# Side-chain requirements of a minibinder for a Blumeria BRCT domain protein

The target is a BRCT domain-containing protein from the powdery mildew fungus Blumeria, and the sequence studied may represent just one domain.

Target sequence: MSVYIDNDETDKLQADGWRLLMIGVKQEGDIEQNTAKAKKFVEQAGGRVARDVSAIKGFYALFPPNKPDADHVSLFCESAGDVLEFAEEDSVVHTQQ

The binder is a helical miniprotein of 81 residues.

Starting sequence: SLRARVERLRRKYGARDRELFRKAGLSESEIEKFLEEYYRLLAEGRATFMAIVELGERLGISDENIRAVVRAVREQRKRQQ

Co-folded model of the target and the binder:
Amino acid sequence: MSVYIDNDETDKLQADGWRLLMIGVKQEGDIEQNTAKAKKFVEQAGGRVARDVSAIKGFYALFPPNKPDADHVSLFCESAGDVLEFAEEDSVVHTQQ
Amino acid sequence: SLRARVERLRRKYGARDRELFRKAGLSESEIEKFLEEYYRLLAEGRATFMAIVELGERLGISDENIRAVVRAVREQRKRQQ
Repeated sequence: MSVYIDNDETDKLQADGWRLLMIGVKQEGDIEQNTAKAKKFVEQAGGRVARDVSAIKGFYALFPPNKPDADHVSLFCESAGDVLEFAEEDSVVHTQQ
Repeated sequence: SLRARVERLRRKYGARDRELFRKAGLSESEIEKFLEEYYRLLAEGRATFMAIVELGERLGISDENIRAVVRAVREQRKRQQ
């Protein structure tokens, strides 16, 4: 398990408007290669890998806040779609009334 | 109050969530411990997917079972959207 950005730094980046995503990698084919590709696409989209998360067979990543003509998360999802099981912004899980 | 919101969530969703987590492979002891904090997190607006994973890890729930819980909650959220 690798940690590239600890929880304190993650909190600081989120306070600066960075978006935290929970990223699951497809569990078919070469899983290690798919994970490495997904991490490369994070970096190419301007993001940073935060930590590996074995429980989700994936990792957390942080992406800069969007600019008027740049959507870093969308760029990542378009690039990495073939290797992802899911990519979801970390948000409150809610139960509706 | 926070306590009232927690109690409402337990009453409304408790049976569904117990069954969901039982299917995910959690023991009855794990379910009781998980739901005790889970509904508090929900009532506080702090139950993120990261918080769910960390709760499972803190309680010693296996990676496989945590993954099943996350998948189940994710699929449940999709049905509500």

The target's site comprises a hydrophobic strand surface around Met22, Tyr60 and Phe86, an edge running from Arg51 to Lys57, and an exposed stretch from Asp90 to Thr95. All structures and binding effects described here are inferred by computation, not observed. Each mutant is made from the template, the best design so far, and compared with it. Swaps always refer to binder residues.

## The strand surface and its edges

The first mutant is Met50Trp/Asp63Leu. Met50 rests on the target's Tyr60 and hydrogen-bonds through its backbone to Asp90, while the binder's Asp63 hydrogen-bonds to target Ser54 and lies against Ala55. With the template as baseline, the pair lowers predicted affinity. No reliable bound arrangement emerges, so the bulk of tryptophan and the loss of a polar contact are both possible causes.

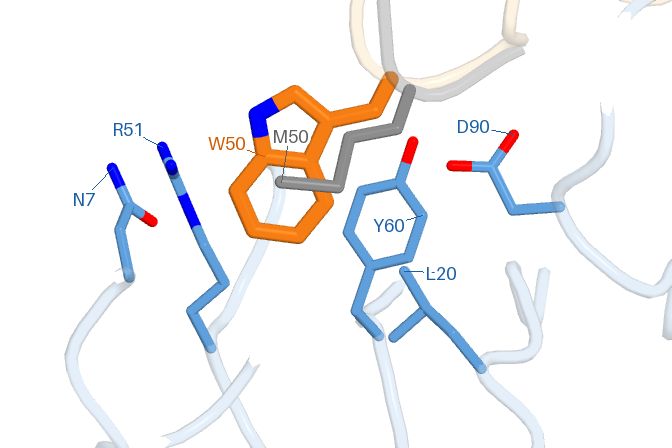
Met50Trp near target Leu20, Arg51, Tyr60 and Asp90, with the old side chain gray, the new one orange and target residues blue. Here and below, any dashes link polar atoms that lie close in one sampled model; the text goes by what most predictions agree on, which may be fewer bonds.

In Leu9Met/Glu57Ala, the original leucine only grazes the target's Thr95, whereas the glutamate forms a salt bridge with target Arg51. This binder underperforms the template in the model. Its placement is too uncertain for contacts to explain why, although alanine cannot pair with arginine.

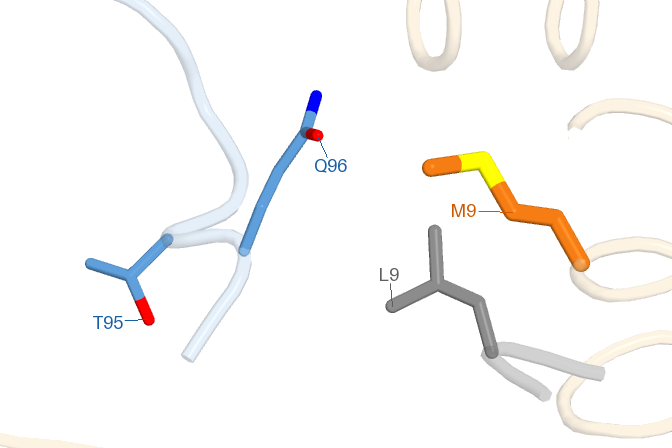
Leu9Met beside target Thr95 and Gln96.

Glu54Tyr/Asp63Ile replaces a glutamate that brushes the target's Asn7 and the aspartate bonded to target Ser54. Binding drops, per the model. The tyrosine hydrogen-bonds to Asn7 and leans on Arg51, and the isoleucine still meets Ser54 and Ala55 but cannot bond to the serine hydroxyl. That loss may outweigh the new contacts.

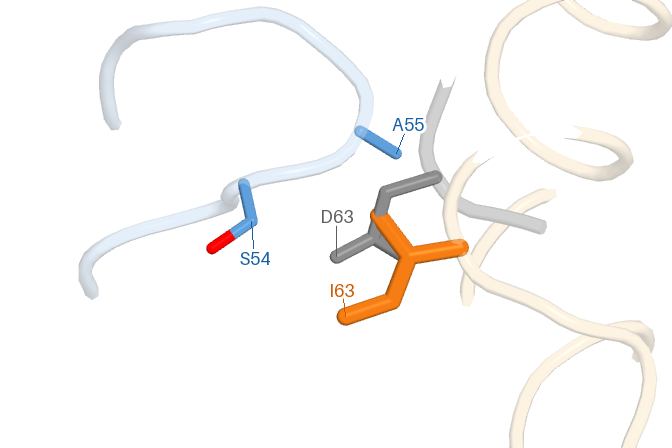
Asp63Ile against target Ser54 and Ala55.

Tyr13Leu/Val53Leu alters a tyrosine that contacts the target's Thr95 and hydrogen-bonds to the Gln96 backbone, and a valine at the fringe of the hydrophobic surface. In silico, affinity should not change appreciably. Leu13 loses steady contact, Leu53 settles against the target's Val53, Ile56 and Tyr60, and the salt bridge to Arg51 disappears. Added packing may offset these losses.

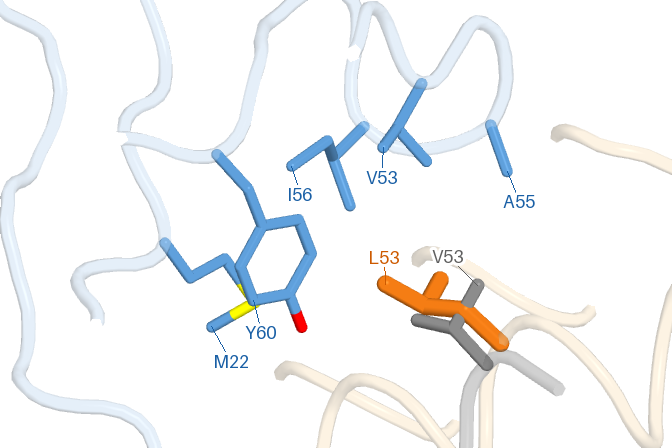
Val53Leu among target Met22, Val53, Ala55, Ile56 and Tyr60.

## The Asp90 loop and the stretch beyond it

In Thr48Ser/Met50His, the starting threonine hydrogen-bonds to the target's Asp90 and lies along Ser91 and Val92, and the methionine rests on Tyr60. The variant is expected to bind about equally. Serine keeps the hydrogen bond without the packing, while histidine preserves the methionine's contacts and adds target Leu20. Packing elsewhere shifts toward Val93 and Thr95 and away from Met22 and Phe86, apparently an even exchange.

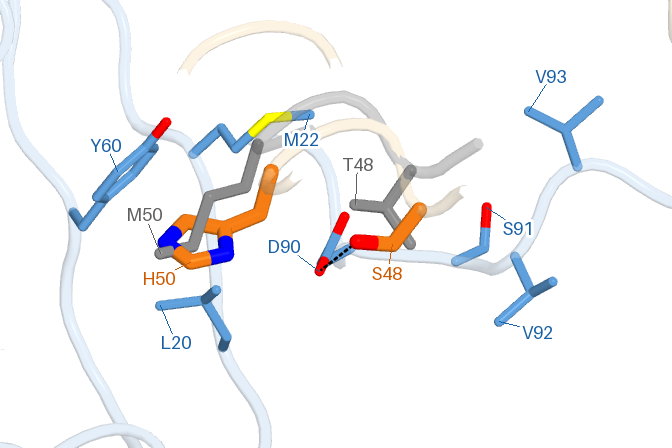
Thr48Ser/Met50His with target Leu20, Tyr60 and Asp90 to Val93.

Leu42Met/Ala47Tyr changes a leucine that skims the target's Val93 and His94, and an alanine whose backbone bonds to that of Val93. Computationally, it neither helps nor hurts binding. Both new residues make only glancing contact and the backbone bond is gone, suggesting that this bond is dispensable.

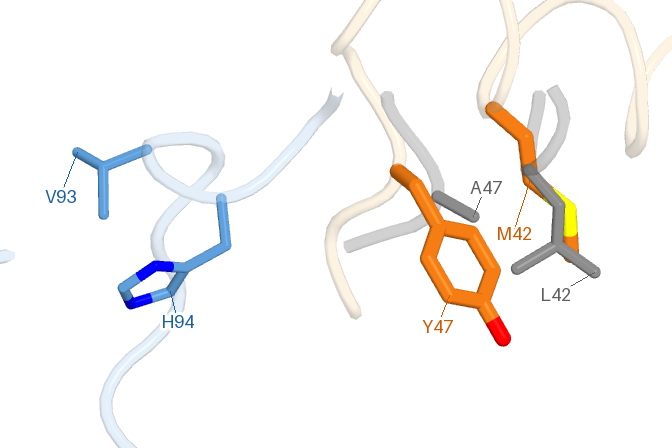
Leu42Met/Ala47Tyr near target Val93 and His94.

Lys12Glu/Arg16Lys concerns helix 1, where both original residues scarcely reach the target's tail, Thr95 to Gln97. Predicted affinity stays at baseline. Neither replacement holds a steady contact, so even a charge reversal seems to matter little this far out.

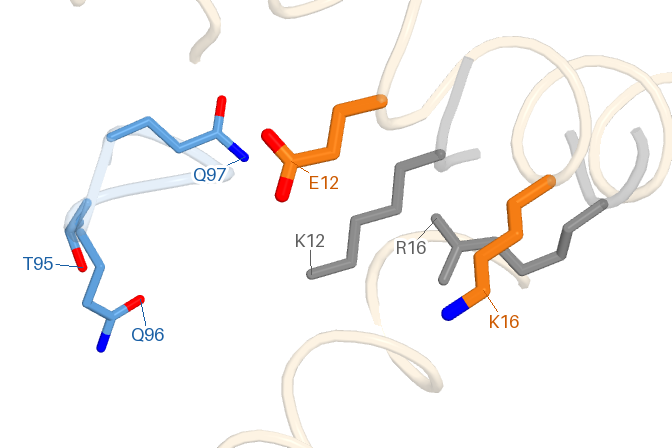
Lys12Glu/Arg16Lys beside target Thr95, Gln96 and Gln97.

## The polar edge and the Met22 surface

Glu57Ile/Asp63Met removes both the salt bridge to the target's Arg51 and the hydrogen bond to its Ser54. The modelled binder falls far below the template, and no dependable complex is obtained. Hydrophobic side chains may leave this polar edge without partners, though the two effects cannot be separated.

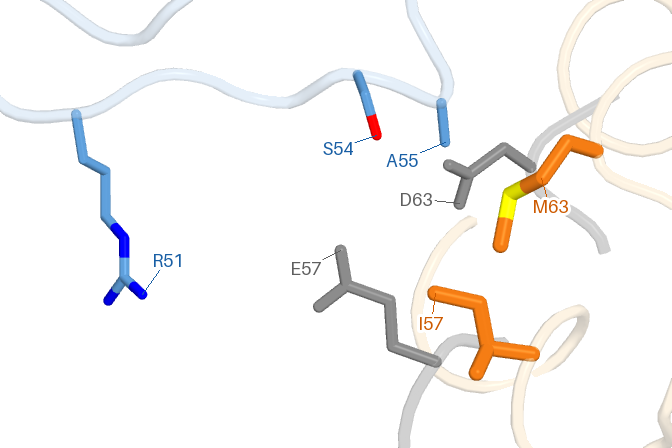
Glu57Ile/Asp63Met with target Arg51, Ser54 and Ala55.

Phe49Ala/Glu54Ala trims a ring that lies on the target's Met22 and Val93, along with the glutamate near target Asn7. Predicted binding drops. The binder's position is again unresolved, but losing a central hydrophobic ring is a more plausible cause than losing a marginal glutamate.

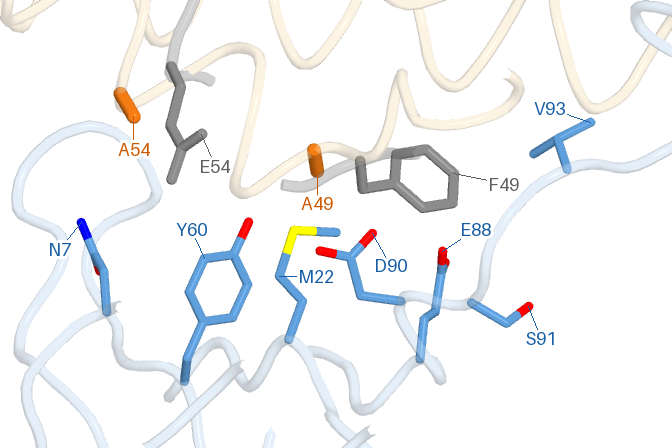
Phe49Ala/Glu54Ala with target Asn7, Met22, Asp90 and Val93.

## The face of helix 4

In Val73Ile/Arg74Met, the valine contacts the target's Val93, and the arginine lies on Phe86 and Glu88, forming a salt bridge with the latter. In silico, affinity should remain much the same. Isoleucine keeps the Val93 contact, and methionine covers Phe86 and Glu88 while reaching Met22. Nonpolar packing may compensate for the missing charge pair.

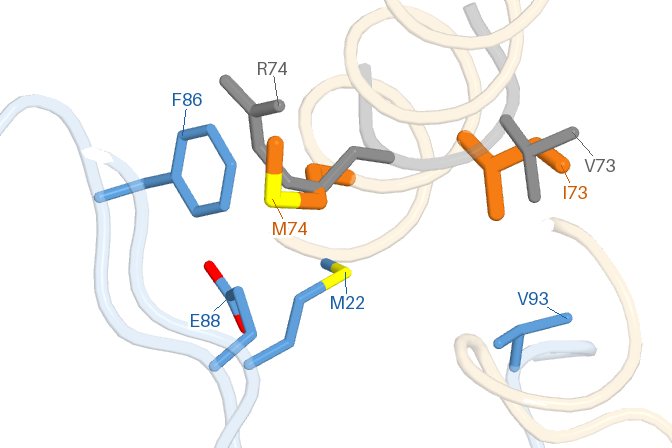
Val73Ile/Arg74Met against target Met22, Phe86, Glu88 and Val93.

Glu57Val/Arg77Tyr gives up the salt bridge to the target's Arg51 and a hydrogen bond to its Ser91. This variant probably binds about equally. Val57 makes no lasting contact, Tyr77 rests on target His94, and new hydrogen bonds reach the target backbone at Ala55 and Ser91. The Arg51 bridge thus appears replaceable and is unlikely alone to explain the earlier losses involving position 57.

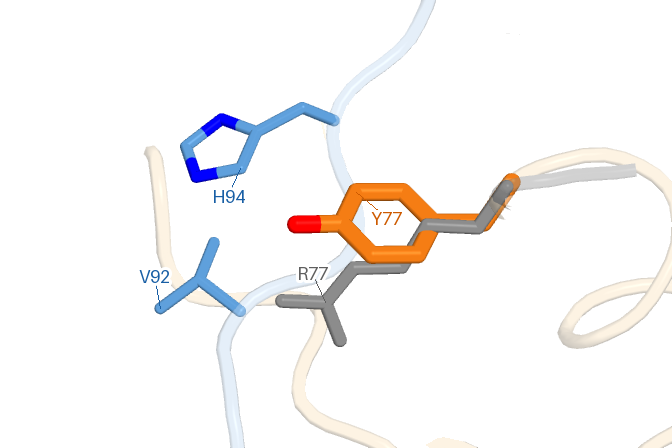
Arg77Tyr near target Val92 and His94, with the old binder superimposed on the new pose.

## The start of helix 3

Thr48Pro/Met50Ser replaces the threonine bonded to the target's Asp90 and the methionine on its Tyr60. The calculation shows a large gain in binding, and this mutant becomes the template. Pro48 sits on Val93, while Ser50 stays against Tyr60 and makes backbone hydrogen bonds with both Tyr60 and Asp90. The binder's Arg46 now reaches target Asn7 and Asp11, and its Leu9 meets Thr95. Proline often suits the start of a helix, and the pair may reseat this segment, but neither swap can be credited alone.

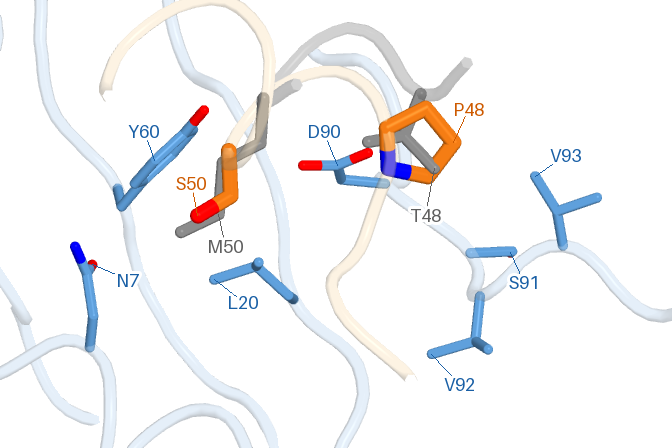
Thr48Pro/Met50Ser with target Asn7, Leu20, Tyr60 and Asp90 to Val93.

Pro48Met/Ser50Phe revisits these positions, which now contact the target's Val93, Tyr60 and Asp90. Predicted affinity rises above the new baseline, and both swaps are carried forward. Met48 retains Val93 and adds backbone hydrogen bonds with Asp90 and Ser91. Phe50 keeps the serine's backbone bonds and nestles among target Asn7, Thr10, Leu20, Arg51 and Tyr60, while the binder's Arg46 gains a salt bridge to Asp8. The likely benefit combines a well-filled pocket with closer backbone pairing, helped by the amide hydrogen that proline lacks.

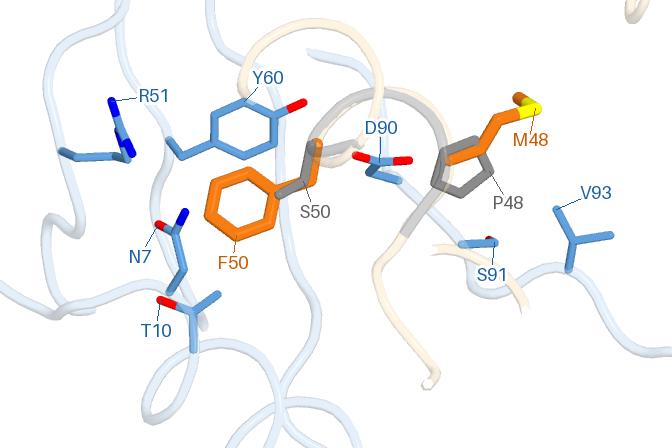
Pro48Met/Ser50Phe among target Asn7, Thr10, Arg51, Tyr60, Asp90, Ser91 and Val93.

## The acidic patches and the loop between them

Arg71Asn/Arg74Met changes one arginine that has no steady contact in this template and another that covers the target's Phe86 and pairs with Glu88. The binder performs like the template in the model. Asn71 remains unengaged, and Met74 again spans Met22, Phe86 and Glu88, supporting the inference that packing can stand in for the salt bridge.

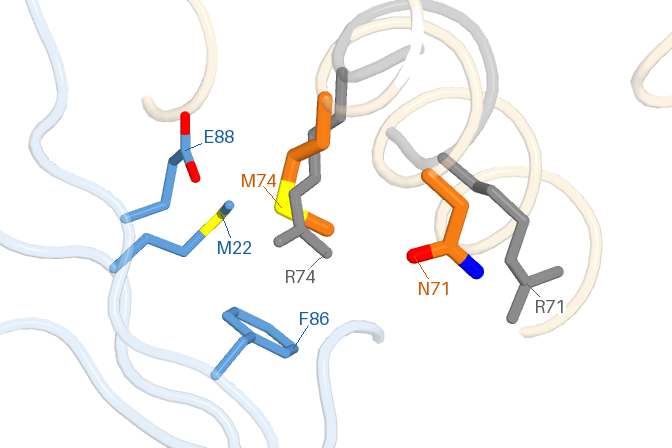
Arg71Asn/Arg74Met with target Met22, Phe86 and Glu88.

In Met48Pro/Ser62Lys, the methionine bonds to the target's Asp90 and Ser91 and rests on Val93, whereas the serine has no stable partner. Binding falls sharply, per the model. Lys62 is also unengaged, but Pro48 only skims the loop, and contacts from the binder's Leu42, Ala47 and Arg77 are lost. Proline served well alongside Ser50, so it may specifically conflict with the backbone pairing adopted alongside Phe50. An indirect effect of the lysine remains possible.

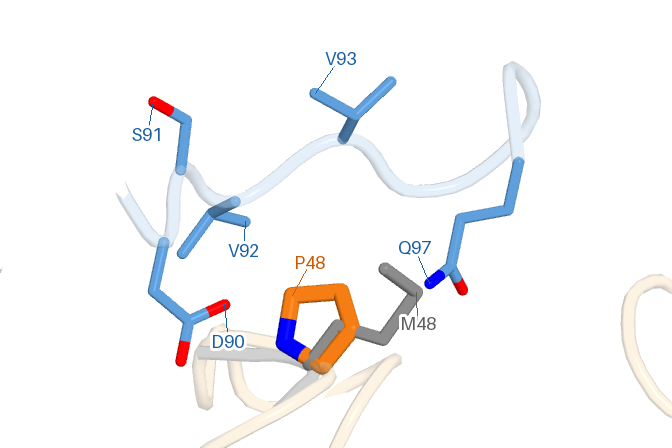
Met48Pro beside target Asp90 to Val93 and Gln97.

Arg46Val/Arg74Leu removes salt bridges to the target's Asp8 and Asp11 on one side and Glu88 on the other. In silico, affinity should be much lower. Leu74 still covers Phe86 and Glu88, but Val46 makes only slight contact, and Phe50 shifts from target Asn7, Thr10 and Leu20 toward Tyr4 and Ile5. Since methionine is tolerated at 74, losing Arg46 is the likelier cause, although leucine is not tested alone.

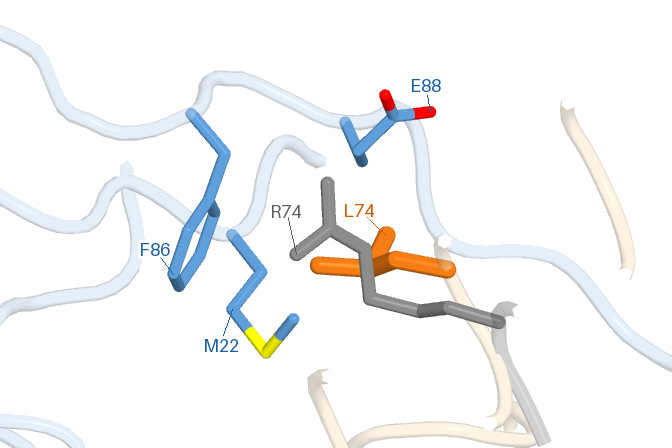
Arg74Leu near target Met22, Phe86 and Glu88.

## What the target asks of a binder

The best design overall carries Thr48Met/Met50Phe relative to the start. It is predicted to bind far better, with a confidently modelled interface.

Final sequence: SLRARVERLRRKYGARDRELFRKAGLSESEIEKFLEEYYRLLAEGRAMFFAIVELGERLGISDENIRAVVRAVREQRKRQQ

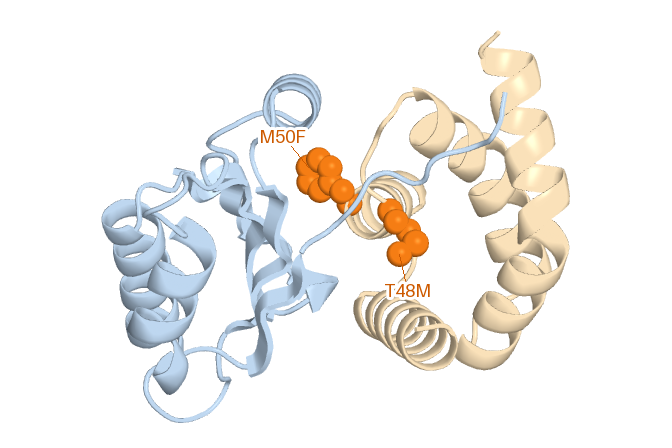
The final complex, with the target pale blue, the binder pale orange and side chains that differ from the start as orange spheres.

The predictions favor an interface centered on binder positions 46 to 50. Methionine at 48 packs against the target's Val93 while its backbone pairs with Asp90 and Ser91. Phenylalanine at 49 covers Met22, phenylalanine at 50 fills the pocket by Leu20 and Tyr60, and arginine at 46 complements Asp8 and Asp11. Further out, they favor keeping aspartate at 63 for the target's Ser54, since every mutant lacking it fares worse, and a long side chain at 74, arginine or methionine, over Phe86. Binder positions 12, 13, 16 and 71 appear permissive, and the salt bridge from 57 is negotiable.

Because all swaps come in pairs, the warnings remain inferences. The predictions argue against proline at 48 alongside Phe50, shrinking Phe49, and placing hydrophobic residues at 46 or 63, where the target offers charged or hydrogen-bonding partners.